The target is a bacterial DNA-binding transcriptional regulator of the ArsR family.

Target sequence: MKEPIKLNVEDLDAFSVEIELMSNFFKMLADPTRLRILLFLGDEEICVNDIASGINMTKSAVSHQLALLRTARLIKNRKVGKEVYYSLADEHVKVLIEAAFEHVNEK

Starting minibinder: SRMERFYEFLIEKFDEMLEELDPEEALIFGALLSLVYGFVASALGMDEETTQRRSSYFFERGMERFRS

All structures and binding effects below were predicted by a model, and none was measured experimentally.

The first mutant of the starting template was R5P+A43L+L44V. Binder Arg5 had grazed target Ala14 and Phe15, while Ala43 and Leu44 lay against target Leu21, with Leu44 also reaching Glu18. Predicted affinity was lower. Pro5 met Phe15 and Leu43 kept Leu21, but Val44 hardly reached the target, and binder Arg2 and Phe9 lost some packing. Shortening residue 44 and putting proline in a helix could both have hurt.

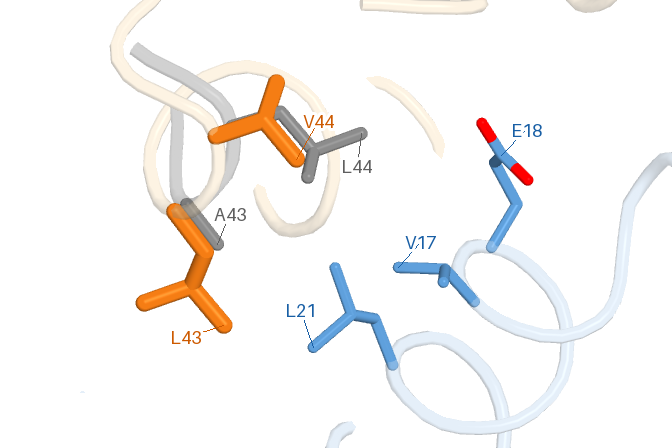
L44V and A43L near target Val17, Glu18 and Leu21, with old side chains gray, new ones orange and target residues blue. Throughout, dashed lines are the polar contacts of just the one model drawn; some don't hold up in repeat predictions, and the text doesn't count them.

In V36A+G38A+F39Y, binder Val36 had touched target Met22, Phe25 and Phe26, Gly38 had made a backbone hydrogen bond to target Arg73, and Phe39 had covered target Leu21, Asn24, Phe25 and Ala72. This mutant had higher predicted affinity and became the template. Ala36 kept both phenylalanines, Ala38 only brushed Arg73, and Tyr39 held Leu21, Phe25 and Ala72. Binder Glu24 and Ile28 picked up target His103. Alanine's helix preference and a slightly reseated second helix may have helped, though no edit could be credited alone.

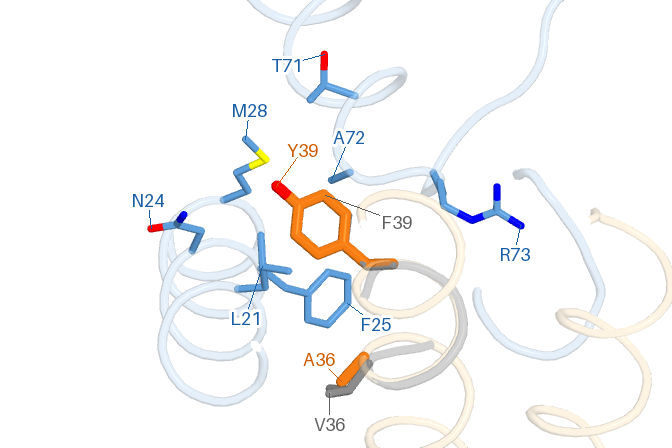
F39Y and V36A with target Leu21, Asn24, Phe25, Ala72 and Arg73.

F9L+E20K+A31K changed binder Phe9, which sat on target Leu7, Asp11 and Phe15, Glu20, which skimmed target Met1, and Ala31, which faced target Leu96. Predicted affinity fell sharply, and the model could not place the binder reliably. A long, charged lysine against Leu96 was a plausible cause, as was losing the aromatic ring at 9.

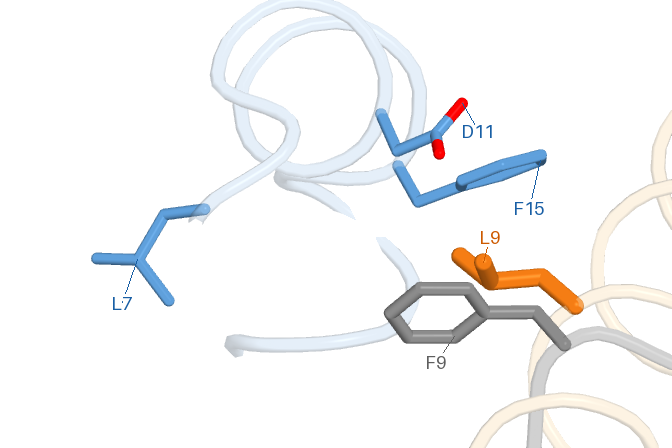
F9L beside target Leu7, Asp11 and Phe15.

Next came R5S+E19D+A36E. Binder Arg5 had rested on target Phe15 and Ala36 on target Phe25 and Phe26, while Glu19 had no lasting partner. The result was much lower predicted affinity. Ser5 kept Phe15 and Asp19 stayed free, but Glu36 pressed against target Met22 and both phenylalanines. Burying a carboxylate among those nonpolar groups was probably the main cost.

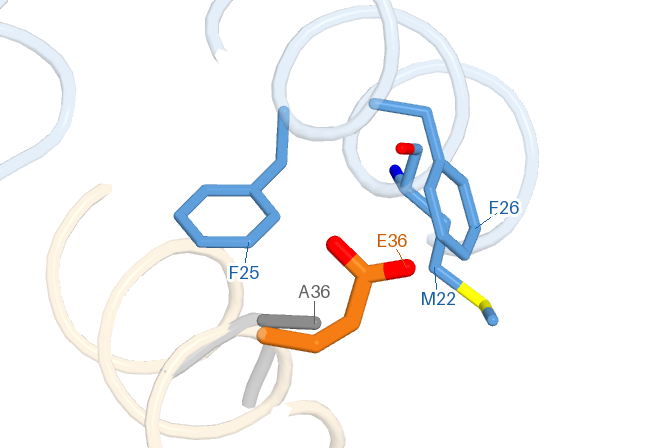
A36E with target Met22, Phe25 and Phe26.

L27G+L32F+S34T altered the second helix, where Leu27 contacted target Val95, Leu32 contacted target Phe26 and Leu96, and Ser34 hydrogen-bonded to target His92. Affinity was predicted to be far lower, with no dependable binding arrangement. Glycine removes a nonpolar side chain and loosens helices, and phenylalanine may have been too bulky at 32.

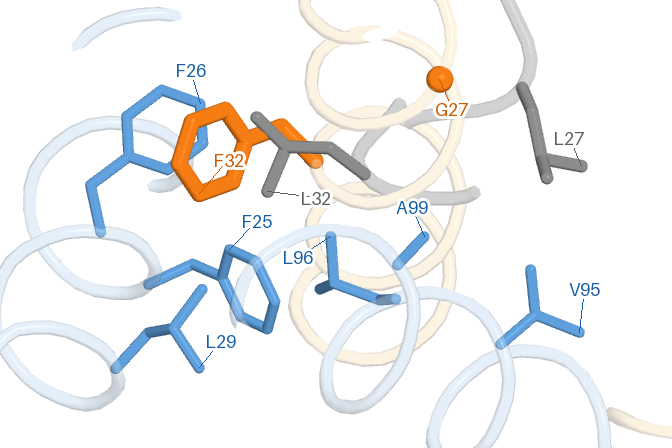
L32F and L27G, overlaid on the template's pose, near target Phe26, Val95 and Leu96.

L27K+A31D+S34M replaced the binder residues touching target Val95, Leu96 and His92, respectively. Predicted affinity dropped steeply. Lys27 and Asp31 made only glancing contact, and Met34 leaned on His92 without the hydrogen bond. Binder Glu24 also lost target His103, and Phe59 lost Val95. The nonpolar Val95/Leu96 surface likely could not repay the cost of stripping water from the new charges.

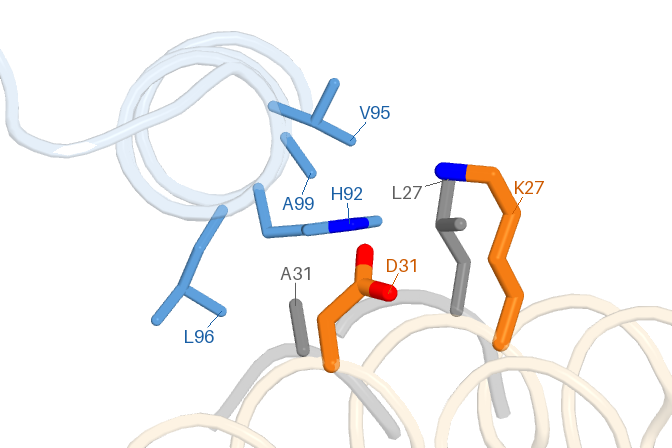
A31D and L27K with target His92, Val95, Leu96 and Ala99.

In E19A+L35F+V40I, binder Glu19 had been free, Leu35 had nestled among target Phe25, His92, Val93 and Leu96, and Val40 had met target Glu18, Leu21 and Met22. The mutant's predicted affinity was far lower. Both larger residues kept their partners, and Phe35 added target Leu74. However, binder Phe6 lost target Met22, Lys13 lost target Ile5, and the Ser34 hydrogen bond disappeared. Extra bulk in the middle may have shifted the binder and disrupted its surrounding contacts.

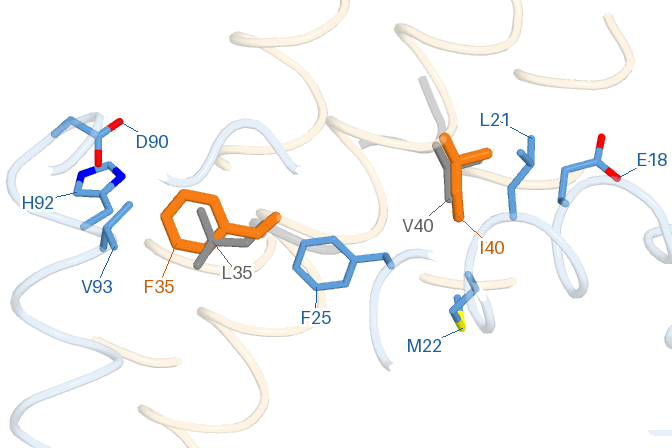
L35F and V40I among target Glu18, Leu21, Met22, Phe25, His92 and Val93.

E19D+L32V+E48R involved the binder's unpaired Glu19, Leu32 against target Phe26 and Leu96, and Glu48, which formed a salt bridge with target Arg73. Predicted affinity was much lower, and no trustworthy complex emerged. Arg48 would swap attraction for repulsion, while the shorter, branched Val32 probably filled leucine's space poorly.

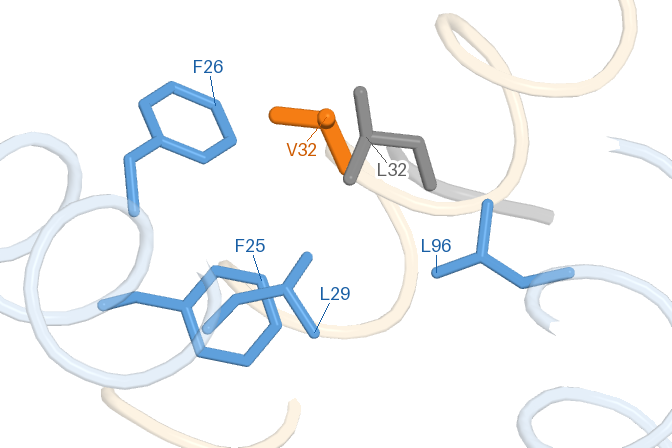
L32V, superimposed on the template's pose, with target Phe25, Phe26, Leu29 and Leu96.

With E20D+A31Q+S56A, the old residues were Glu20 and Ser56, lightly touching target Met1 and His92 respectively, and Ala31 against target Leu96. A large fall in predicted affinity followed, again without a settled pose. Gln31 was the likeliest culprit, since even without a charge it put a larger polar group at a nonpolar site.

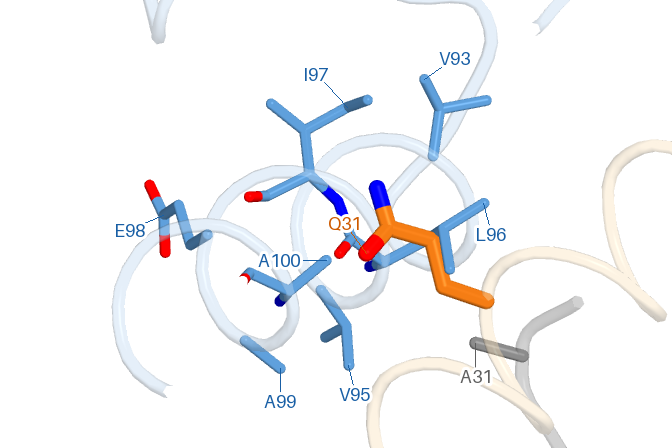
A31Q, laid onto the template's pose, near target Val95, Leu96 and Ala99.

R5Y+L27E+L32Y changed binder Arg5 on target Phe15, Leu27 on target Val95, and Leu32 on target Phe26 and Leu96. Predicted affinity came out far lower. Tyr5 and Glu27 kept the same neighbors, but Tyr32 traded Phe26 for target Phe25, and several outlying contacts vanished. The charge beside Val95 and the large ring at 32 both looked like poor matches.

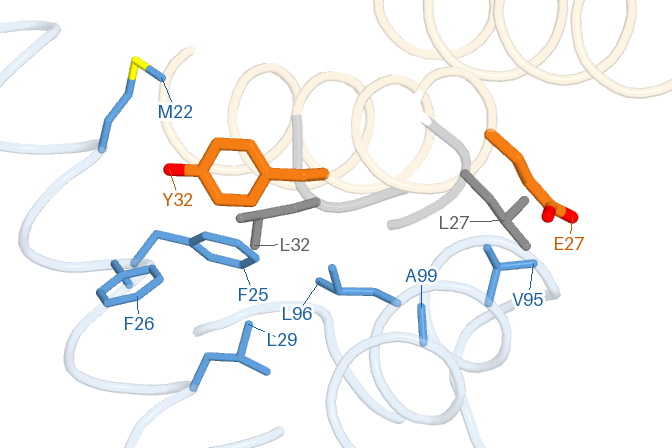
L32Y and L27E with target Phe25, Phe26, Val95 and Leu96.

In R2T+I28W+Y39F, binder Arg2 had touched target Val17 and salt-bridged to target Glu18, Ile28 had met target Ala99 and His103, and Tyr39 had covered target Leu21, Phe25 and Ala72. Predicted affinity went down. Thr2 touched only target Phe15, Trp28 exchanged His103 for Leu96, and Phe39 added target Met28 and Thr71. The lost salt bridge and His103 contacts may have outweighed the new packing.

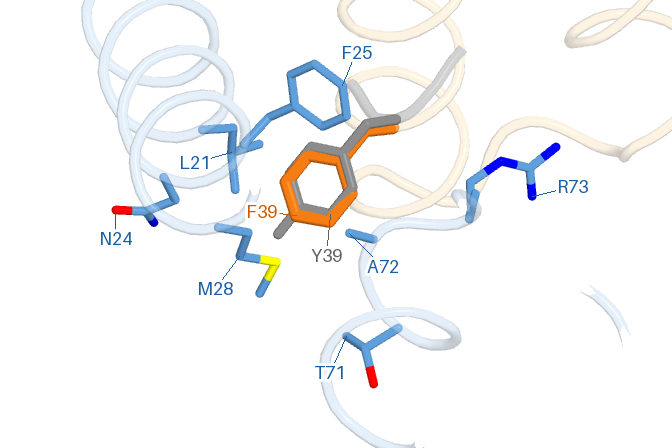
Y39F among target Leu21, Phe25, Met28, Thr71 and Ala72.

E16M+A31N+Y39F replaced binder Glu16, at the fringe of target Ile5, along with Ala31 on target Leu96 and Tyr39 on target Leu21, Phe25 and Ala72. This mutant also had lower predicted affinity. Met16 and Phe39 kept the old contacts, while Asn31 touched target Val95 as well as Leu96, and binder Ser34 lost its hydrogen bond. A polar residue at 31 was again suspect, although the missing tyrosine hydroxyl could have contributed.

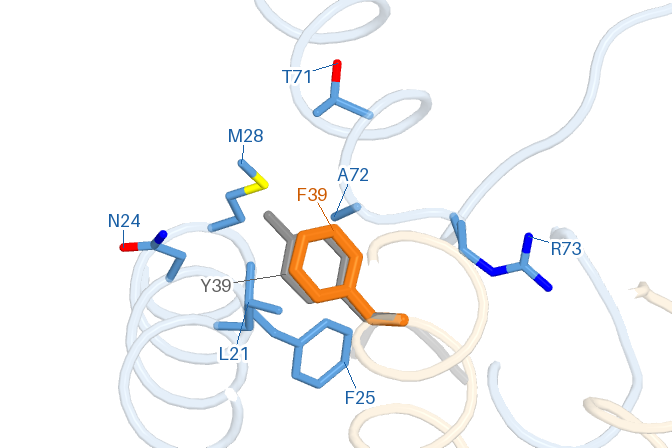
Y39F with target Leu21, Asn24, Phe25 and Ala72.

Q52V+S56T+F59M lay in the third helix. Gln52 had brushed target Arg73 and Asp90, Ser56 had brushed target His92, and Phe59 had rested on His92 and Val95. Affinity was predicted to be lower. Val52 lost touch with the target, but Thr56 and Met59 kept their neighbors, and binder Glu19 even gained a salt bridge to target Lys2. The contacts did not clearly explain the decline.

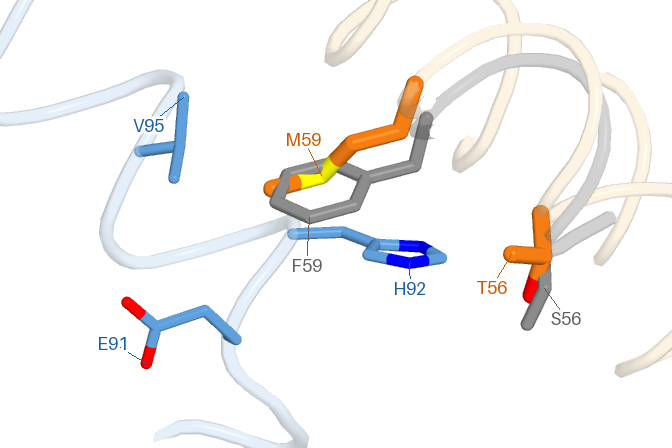
F59M and S56T beside target Glu91, His92 and Val95.

R2A+S34A+A36V removed binder Arg2's salt bridge to target Glu18 and Ser34's hydrogen bond to target His92, and enlarged Ala36 against target Phe25 and Phe26. Predicted affinity decreased. Ala2 barely reached the target, Ala34 simply rested on His92, and Val36 regained target Met22. The added packing apparently did not make up for the lost polar interactions.

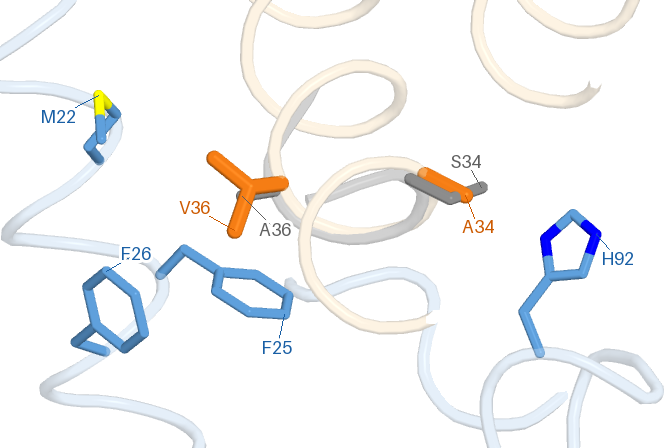
A36V and S34A with target Met22, Phe25, Phe26 and His92.

In E12K+E25L+S42D, neither binder Glu12 nor Glu25 had a stable partner, whereas Ser42 hydrogen-bonded to target Arg73. Predicted affinity rose, making this the new template. Lys12 remained free, Leu25 settled against target His103, and Asp42 formed a salt bridge with Arg73. Either new contact could have helped, by extending the packing or by matching the arginine's charge.

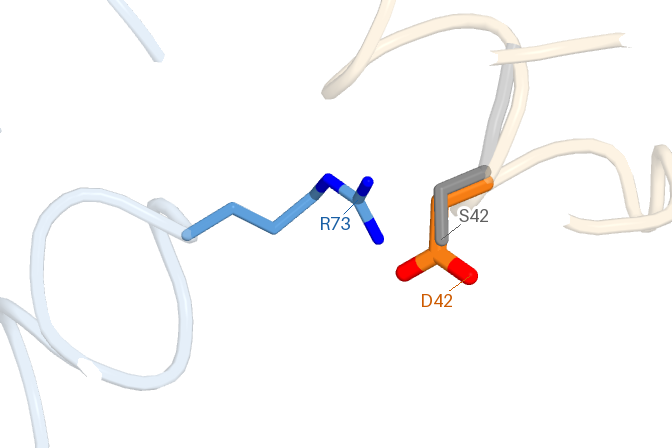
S42D next to target Arg73.

K13I+L33M+S56D changed binder Lys13, then hydrogen-bonded to the backbone of target Lys6, plus Leu33 and Ser56, which only grazed target Met22 and His92 respectively. Predicted affinity was higher, and these edits were kept. Ile13 lay against target Leu7, Met33 stayed marginal, Asp56 hydrogen-bonded to His92, and binder Phe59 gained target Glu91. Isoleucine plausibly suited the nonpolar Leu7, and aspartate offered the histidine a good acceptor.

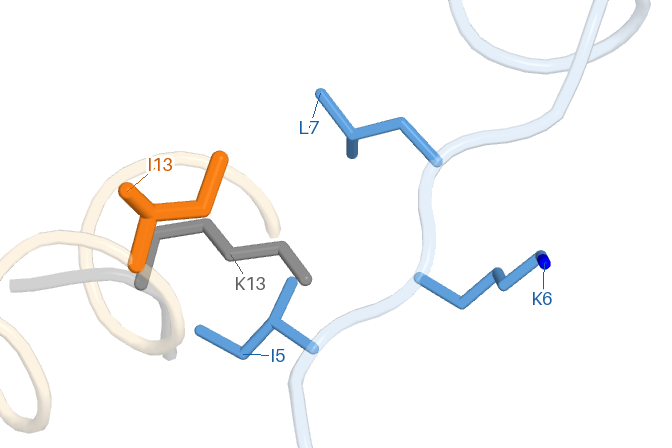
K13I near target Ile5, Lys6 and Leu7.

That mutant was the best overall, with a confidently modelled interface and much higher predicted affinity than the starting design. It carried E12K+K13I+E25L+L33M+V36A+G38A+F39Y+S42D+S56D.

Final sequence: SRMERFYEFLIKIFDEMLEELDPELALIFGALMSLAYAYVADALGMDEETTQRRSDYFFERGMERFRS

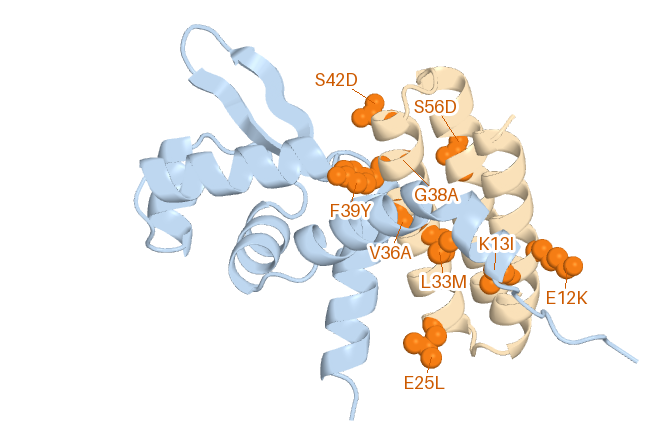
The final complex, with the target pale blue, the binder pale orange and side chains differing from the start as orange spheres.

Since the edits always came in groups, single-position preferences remain inferences. The predictions favored a closely fitted nonpolar second helix. It had Leu27 on target Val95, Ile28 by target Ala99 and His103, small alanines at 31 and 36, and leucines at 32 and 35 against the target's Phe25, Phe26 and Leu96 patch. Tyr39 and Val40 extended that surface over target Leu21. On the first helix, binder Phe6, Phe9 and Ile13 covered the region around target Phe15 and Leu7.

Around that core, the predictions favored matched polar partners: binder Arg2 for target Glu18, Asp42 and Glu48 for target Arg73, and Ser34 and Asp56 for target His92. They disfavored mutants with charged or polar residues at binder positions 27, 31 or 36, a larger or smaller replacement for Leu32, extra bulk at 35 and 40, or the loss of those salt bridges.